# A nanobody against nucleoid-associated protein Tph_c29000

The starting design is a nanobody whose three binding loops lie across the strands and neighboring helices of its target, nucleoid-associated protein Tph_c29000 from the Terrabacteria group.

Target sequence: MGFGNMQKMMKQVQKMQAEMARVQQELGDIHVEGSAGGGAVRVVSNCHQEIQEVKIDPAAIDPDDPSLLEDLVLTAVNEALKNARARASEELEKVTGGIKIPGLF

Starting nanobody: EVQLVESGGGLVQPGGSLRLSCAASGFTLRNSLGIGWVRRAPGKGEELVARISLIFGDTYYADSVKGRFTISADISKNTAYLQMNSLRVEDTAVYYCARIKSYRGGDPVFDIWGQGTLVTVSS

Modelled complex:
Amino acid sequence: MGFGNMQKMMKQVQKMQAEMARVQQELGDIHVEGSAGGGAVRVVSNCHQEIQEVKIDPAAIDPDDPSLLEDLVLTAVNEALKNARARASEELEKVTGGIKIPGLF
Amino acid sequence: EVQLVESGGGLVQPGGSLRLSCAASGFTLRNSLGIGWVRRAPGKGEELVARISLIFGDTYYADSVKGRFTISADISKNTAYLQMNSLRVEDTAVYYCARIKSYRGGDPVFDIWGQGTLVTVSS
């Protein structure tokens, strides 16, 4: 591997790293949903896994049995976070799938 | 760079119509939480006029504009709209579009604002 080929590879790695950083920042603006109880609880997360909105159907609120709502919220939040992680991986794979880094991986 | 740019303001007679546009750049509306329209009249505070959830598709309108204004979004053009019908003198204001970052107690929290477009309703 000659010196000029190494400089080209390092520039390609730098471009990929810059694009990954850009995509990572933009993930905070991409939103996904999780839900439970047929939509009785709906949750929105961004792809930084920050919960941005929770909607609860009033019919799901029973003050004499709060554990039902707690279970629905737990399920919806975990689904939203799972979907956020999956979407983040998908967006980052678009960067790595389009760029090869010979000798680095 | 993340931007919202309003257009479509102007002078209109009472009873007339205007359509405001809010073009987004540097991010996509497709996956955004939503867009709101806020107006400020001279000597008055800010009023949330309308908002649309881009995740759920539901809308909100202030009582002062309900039945007269319609908020919408065209994902393919990355643009939100405010159709204003049956305009009144009291609708005179600078209209701002803003991106919803999150909600607190059902109220939108905005992180990105446009420059504003002036709407004047006058004979």

Residues are numbered sequentially along each chain, not by an antibody scheme. CDR1 pairs with the backbone of target His31, while CDR2 covers the surface around target Val44. CDR3 pairs with the backbone of target Gln52, and its Arg99 forms a salt bridge with target Asp29. All structures and binding effects here come from computation rather than experiment.

Each trial mutates the nanobody and is compared with the working design, the best variant so far.

## CDR1 and CDR3 along the target backbone

Trial 1. Ser32 only grazes target Asp29 and His31. What does S32P do?

Prediction: It is expected to reduce affinity. No reliable pose emerges, but proline may restrict the loop beside its backbone pairing.

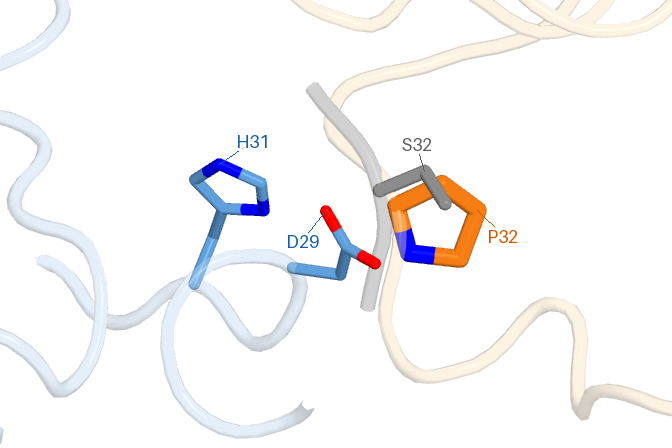
S32P near target Asp29 and His31, with the old side chain gray, the new one orange and target residues blue. Here and below, any dashes link polar atoms that lie close in one sampled model; the text counts only contacts that most of the models share.

Trial 2. How does S32R fare at the same lightly touching serine?

Prediction: Predicted binding is weaker, so Ser32 stays. The placement is uncertain, though there may be too little room for a long side chain.

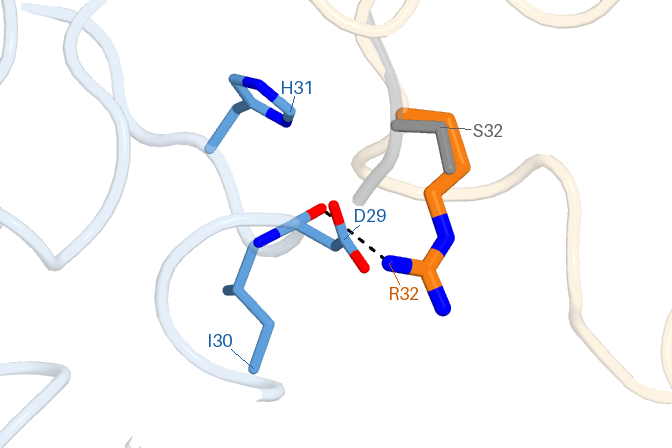
S32R beside target Asp29, Ile30 and His31.

Trial 3. Tyr103 shares a backbone hydrogen bond with target Gln52 and rests against Glu53. What follows from Y103F?

Prediction: The mutation is expected to enhance affinity and enters the working design. Phe103 keeps both interactions, so the contacts do not explain the benefit of removing the hydroxyl.

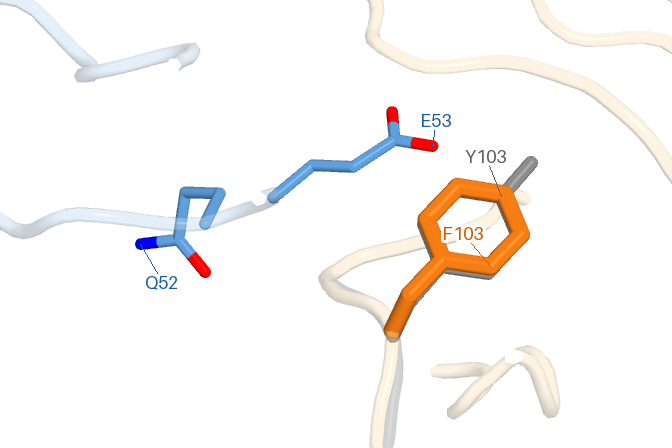
Y103F with target Gln52 and Glu53.

Trial 4. Ser102 sits against target Gln52. What is the effect of S102D?

Prediction: It is computed to be unfavorable. No dependable pose is found, but the added negative charge may be unwelcome near target Glu53.

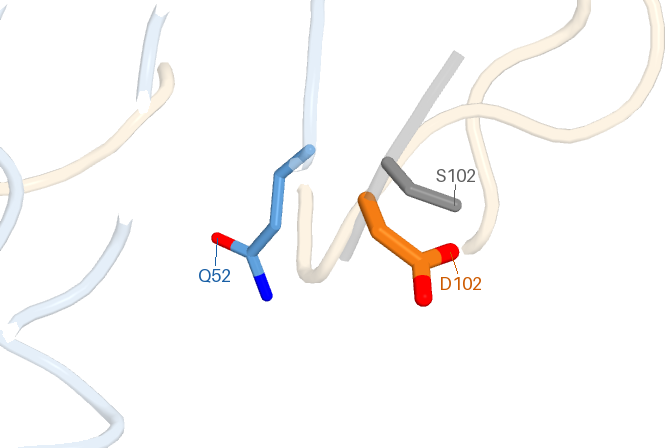
S102D next to target Gln52.

Trial 5. Phe103 meets target Gln52 and Glu53, while the nanobody's Arg104 and Asp107 make no lasting target contact. What happens with F103Y, R104N and D107N together?

Prediction: Predicted binding is far weaker, with no trustworthy pose. Restoring tyrosine undoes the earlier gain, and the other mutations might alter the loop's shape, although their shares cannot be separated.

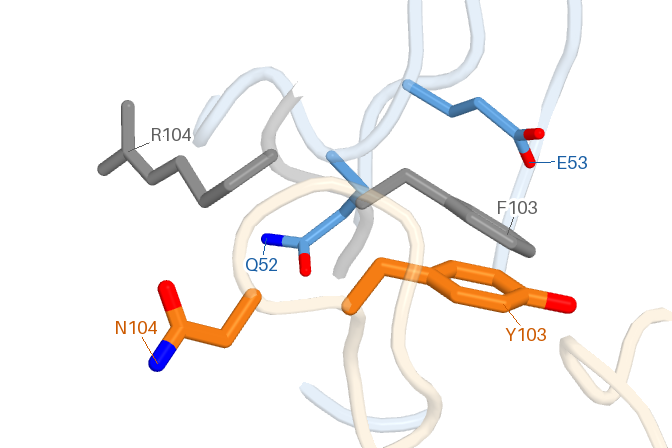
F103Y and R104N near target Gln52 and Glu53.

Trial 6. Ser32 still brushes target Asp29 and His31. What comes of S32Y?

Prediction: It is predicted to diminish binding sharply, and the pose is unresolved. Together with proline and arginine, tyrosine suggests that this position needs a small residue that leaves the backbone unconstrained.

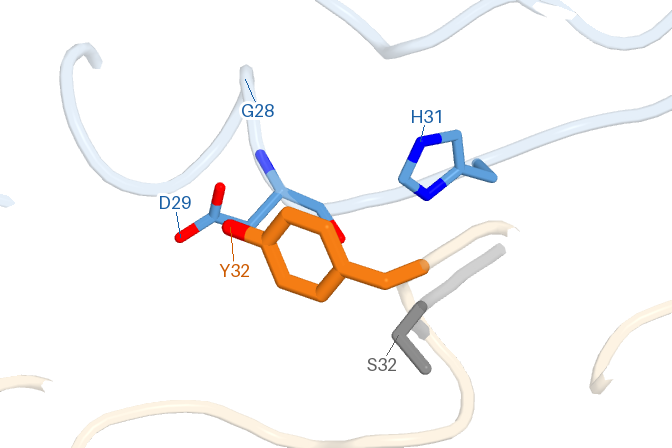
S32Y laid onto the earlier design's pose, with target Gly28, Asp29 and His31.

## CDR2 and the face of the strands

Trial 7. Leu33 touches target His31 and Val44, Phe56 covers target Glu33, Arg42, Val44, Glu53 and Lys55, and Asp58 forms a salt bridge with that lysine. How do L33Y, F56I and D58S fare together?

Prediction: The combination is expected to hurt. Its contacts cannot be placed reliably. Reshaping two packing residues or removing the charge could each be responsible.

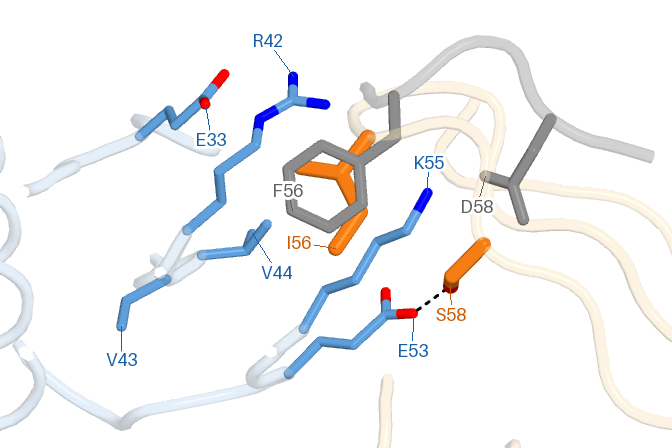
F56I and D58S among target Glu33, Arg42, Val44, Glu53 and Lys55.

Trial 8. Phe56 lies over target Val44 and its charged neighbors. What does F56P do?

Prediction: It is expected to reduce affinity greatly. No convincing pose remains. Proline probably covers less of the patch and may distort the loop.

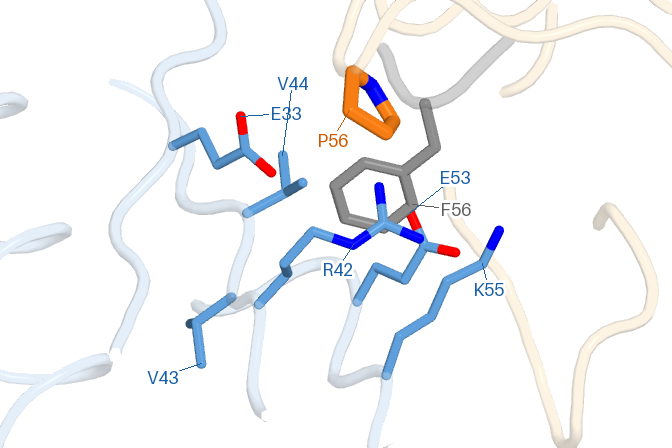
F56P facing target Glu33, Arg42, Val44, Glu53 and Lys55.

Trial 9. What does F56L do on that same patch?

Prediction: It is predicted to boost binding and is carried forward. Leu56 touches the same residues and adds a hydrogen bond from its backbone to target Arg42. Nanobody Ser53 gains a hydrogen bond to target Glu53, while Asp58 gains a salt bridge with target Arg42 but also approaches the like-charged Glu53. The smaller hydrophobic side chain may let the loop settle more closely.

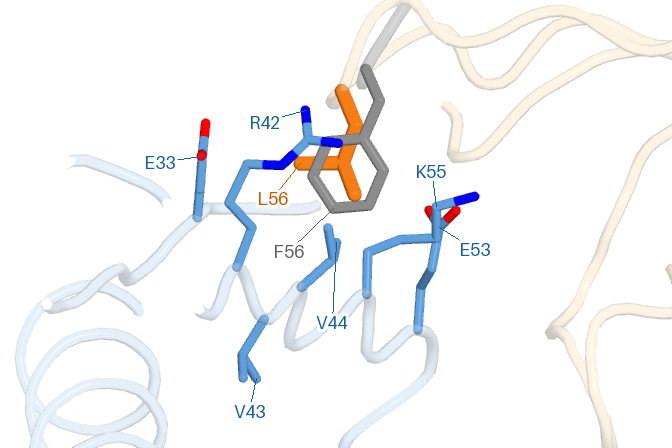
F56L facing target Glu33, Arg42, Val44, Glu53 and Lys55.

Trial 10. Ile55 now rests on target His31 and Val44. What is the result of I55N?

Prediction: The mutation is computed to be strongly unfavorable. Asn55 keeps the contact with target Val44 but loses His31, although nanobody Leu33 gains a backbone hydrogen bond to that histidine. A polar amide probably suits this nonpolar contact poorly.

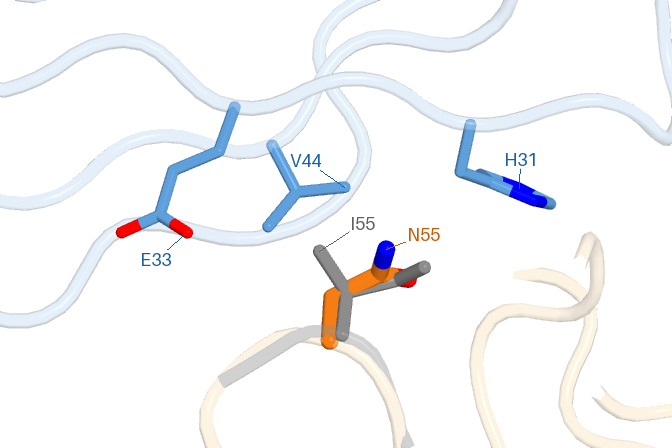
I55N with target His31, Glu33 and Val44.

Trial 11. How does I55M compare at this contact with target His31 and Val44?

Prediction: Predicted binding is about the same, so Ile55 stays. Met55 keeps both contacts and also reaches target Val32, suggesting that either hydrophobic side chain serves.

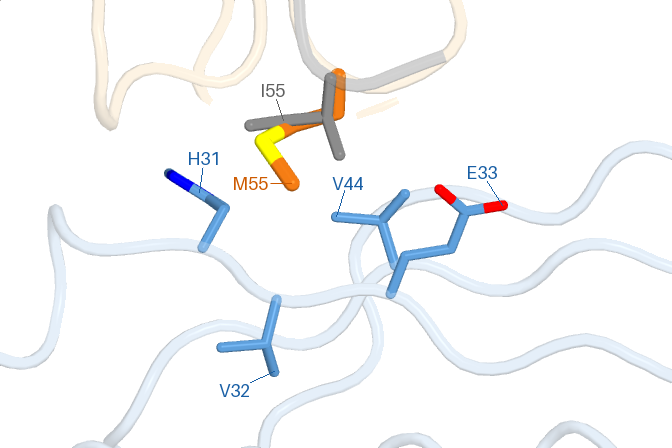
I55M with target His31, Val32, Glu33 and Val44.

## Contacts across the three loops

Trial 12. Phe103 pairs with target Gln52 and leans on Glu53. With Leu56 in place, what does F103Y do?

Prediction: It is expected to reduce affinity. Tyr103 keeps both interactions, but nanobody Ser102 loses contact with target Gln52, and Asp58 is no longer close to target Glu53. The hydroxyl may shift how the loops sit.

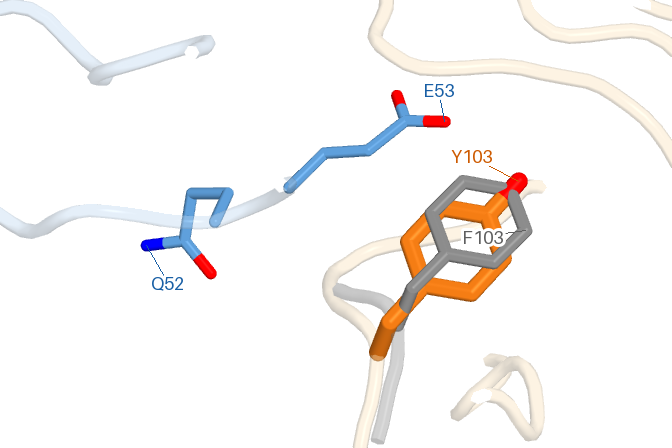
F103Y beside target Gln52 and Glu53.

Trial 13. Asn31 touches target Ile30 and hydrogen-bonds to His31 and Arg87. Leu56 covers the target's Val44 patch, and Asp58 pairs with target Arg42 near Glu53. What follows from N31I, L56N and D58W?

Prediction: Predicted binding is much weaker, and no pose is dependable. Losing leucine's hydrophobic packing is a plausible cause, but no mutation is tested alone.

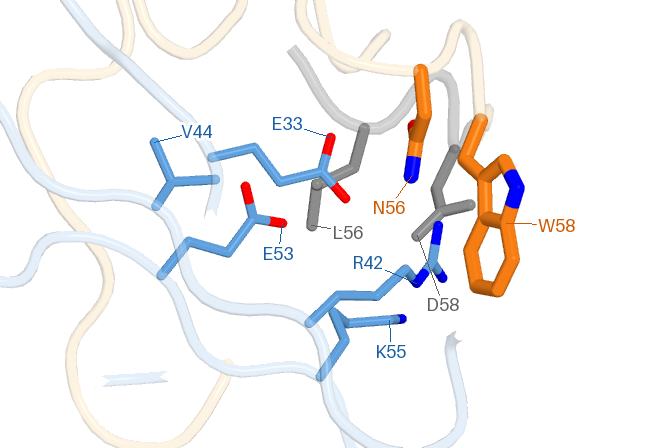
L56N and D58W laid onto the earlier design's pose, with target Glu33, Arg42, Val44, Glu53 and Lys55.

Trial 14. Asn31 meets target Ile30, His31 and Arg87, Arg99 pairs with target Asp29, and Phe103 meets target Gln52 and Glu53. What about N31Q, R99H and F103K?

Prediction: Together they are expected to hurt considerably. The placement is uncertain. Giving up the salt bridge and the aromatic ring may both matter, but the individual effects are unknown.

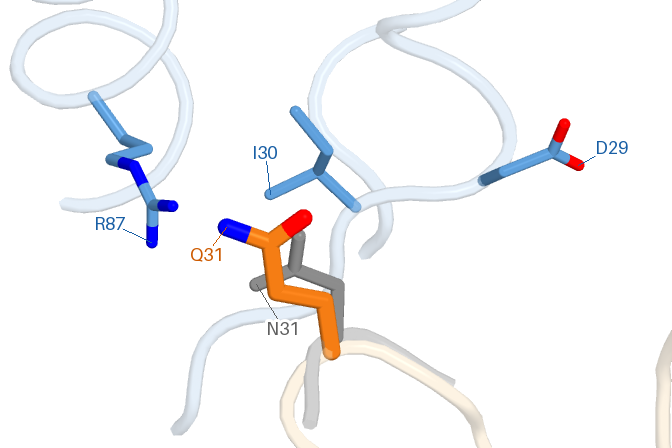
N31Q near target Asp29, Ile30 and Arg87.

Trial 15. Asp58 lies near both the positive Arg42 and the negative Glu53 of the target. What does D58T do?

Prediction: It is computed to be roughly neutral, and Asp58 stays. Thr58 only skims target Glu53, and Leu56 loses contact with target Lys55. Removing an attraction and a repulsion together may balance out.

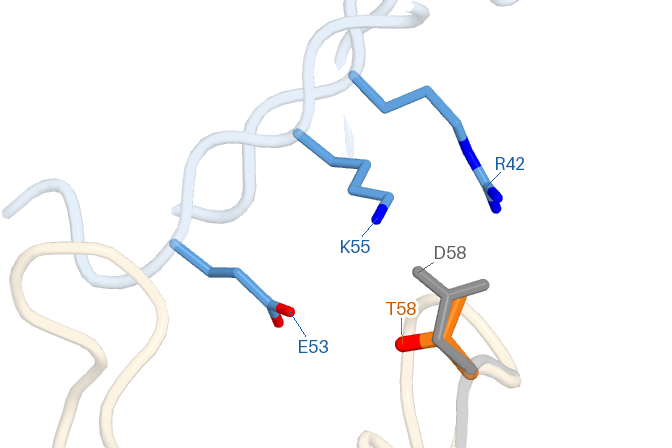
D58T with target Arg42, Glu53 and Lys55.

Trial 16. Asn31 contacts target Ile30, His31 and Arg87, Ser32 grazes target Asp29 and His31, and Ile55 touches target His31 and Val44. How do N31F, S32A and I55M fare?

Prediction: The set is expected to help, and all three join the working design. Phe31 keeps the backbone bonds to target His31 and lies against Ile30 and Arg87, giving up the hydrogen bond to the arginine. Ala32 touches as lightly as serine, and Met55 adds target Val32. Since I55M alone is about neutral, the gain may involve the CDR1 mutations, though neither is isolated.

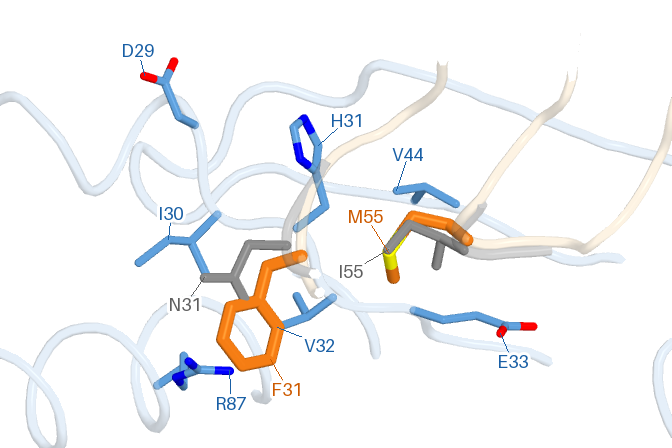
N31F and I55M with target Ile30, His31, Val32, Val44 and Arg87.

Trial 17. Phe103 still meets target Gln52 and Glu53. What does F103Y do in this background?

Prediction: It is predicted to diminish binding. Tyr103 holds the same contacts, while nanobody Ser102 again loses target Gln52, which may reflect a small shift of the loop.

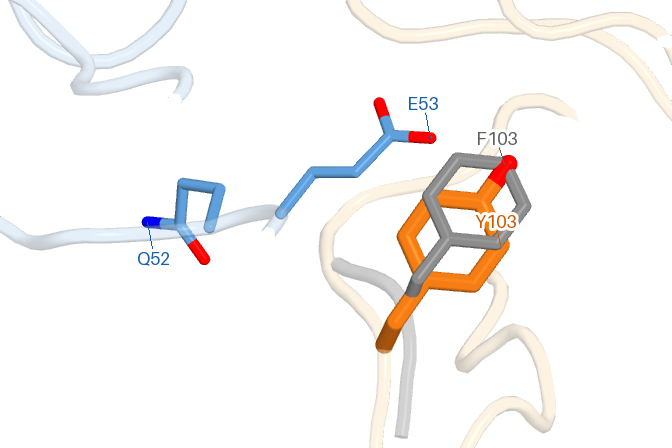
F103Y against target Gln52 and Glu53.

Trial 18. Leu56 covers target Glu33, Arg42, Val44 and Glu53, with a backbone hydrogen bond to Arg42. What is the effect of L56E?

Prediction: It is expected to reduce affinity substantially. Glu56 forms salt bridges with target Arg42 and Lys55, but sits near the negative Glu33 and no longer covers Val44. Nanobody Ser53 also loses its hydrogen bond to target Glu53. The new charge pairs apparently cannot offset the repulsion and lost packing.

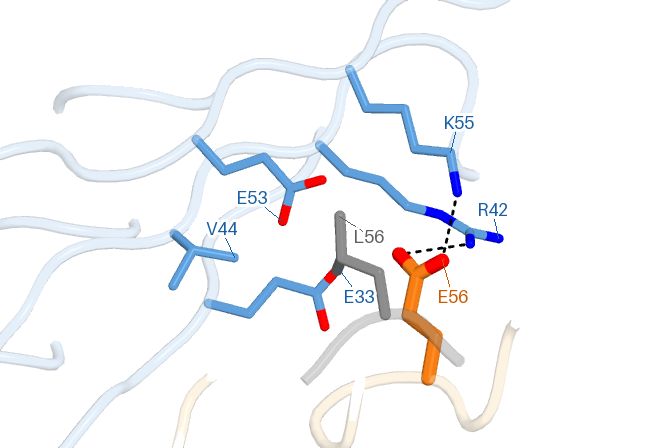
L56E among target Glu33, Arg42, Val44, Glu53 and Lys55.

## The whole interface

The best design overall comes from trial 16 and carries N31F, S32A, I55M, F56L and Y103F. Its predicted binding is far stronger than that of the start, and its interface is modelled with moderate confidence.

Final nanobody: EVQLVESGGGLVQPGGSLRLSCAASGFTLRFALGIGWVRRAPGKGEELVARISLMLGDTYYADSVKGRFTISADISKNTAYLQMNSLRVEDTAVYYCARIKSFRGGDPVFDIWGQGTLVTVSS

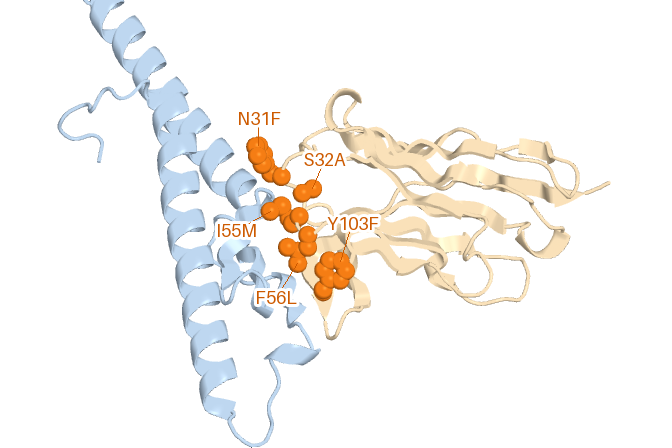
The final complex, with the target pale blue, the nanobody pale orange and side chains that differ from the start as orange spheres.

The predictions favor a binder that pairs its backbone with target His31 and Gln52, through positions 31 and 103, and covers target Val44 with hydrophobic side chains at 33, 55 and 56. Leucine is preferred at 56, isoleucine or methionine serves at 55, and phenylalanine consistently beats tyrosine at 103. Phe31 is favored in combination with Ala32 and Met55. Arg99 retains its salt bridge with target Asp29, though it is never tested alone, while the charge at 58 appears dispensable.

On the binder, the predictions argue against proline or bulky residues at 32, asparagine at 55, proline or glutamate at 56, and aspartate at 102. Although charged residues surround target Val44, that patch appears best met with nonpolar side chains.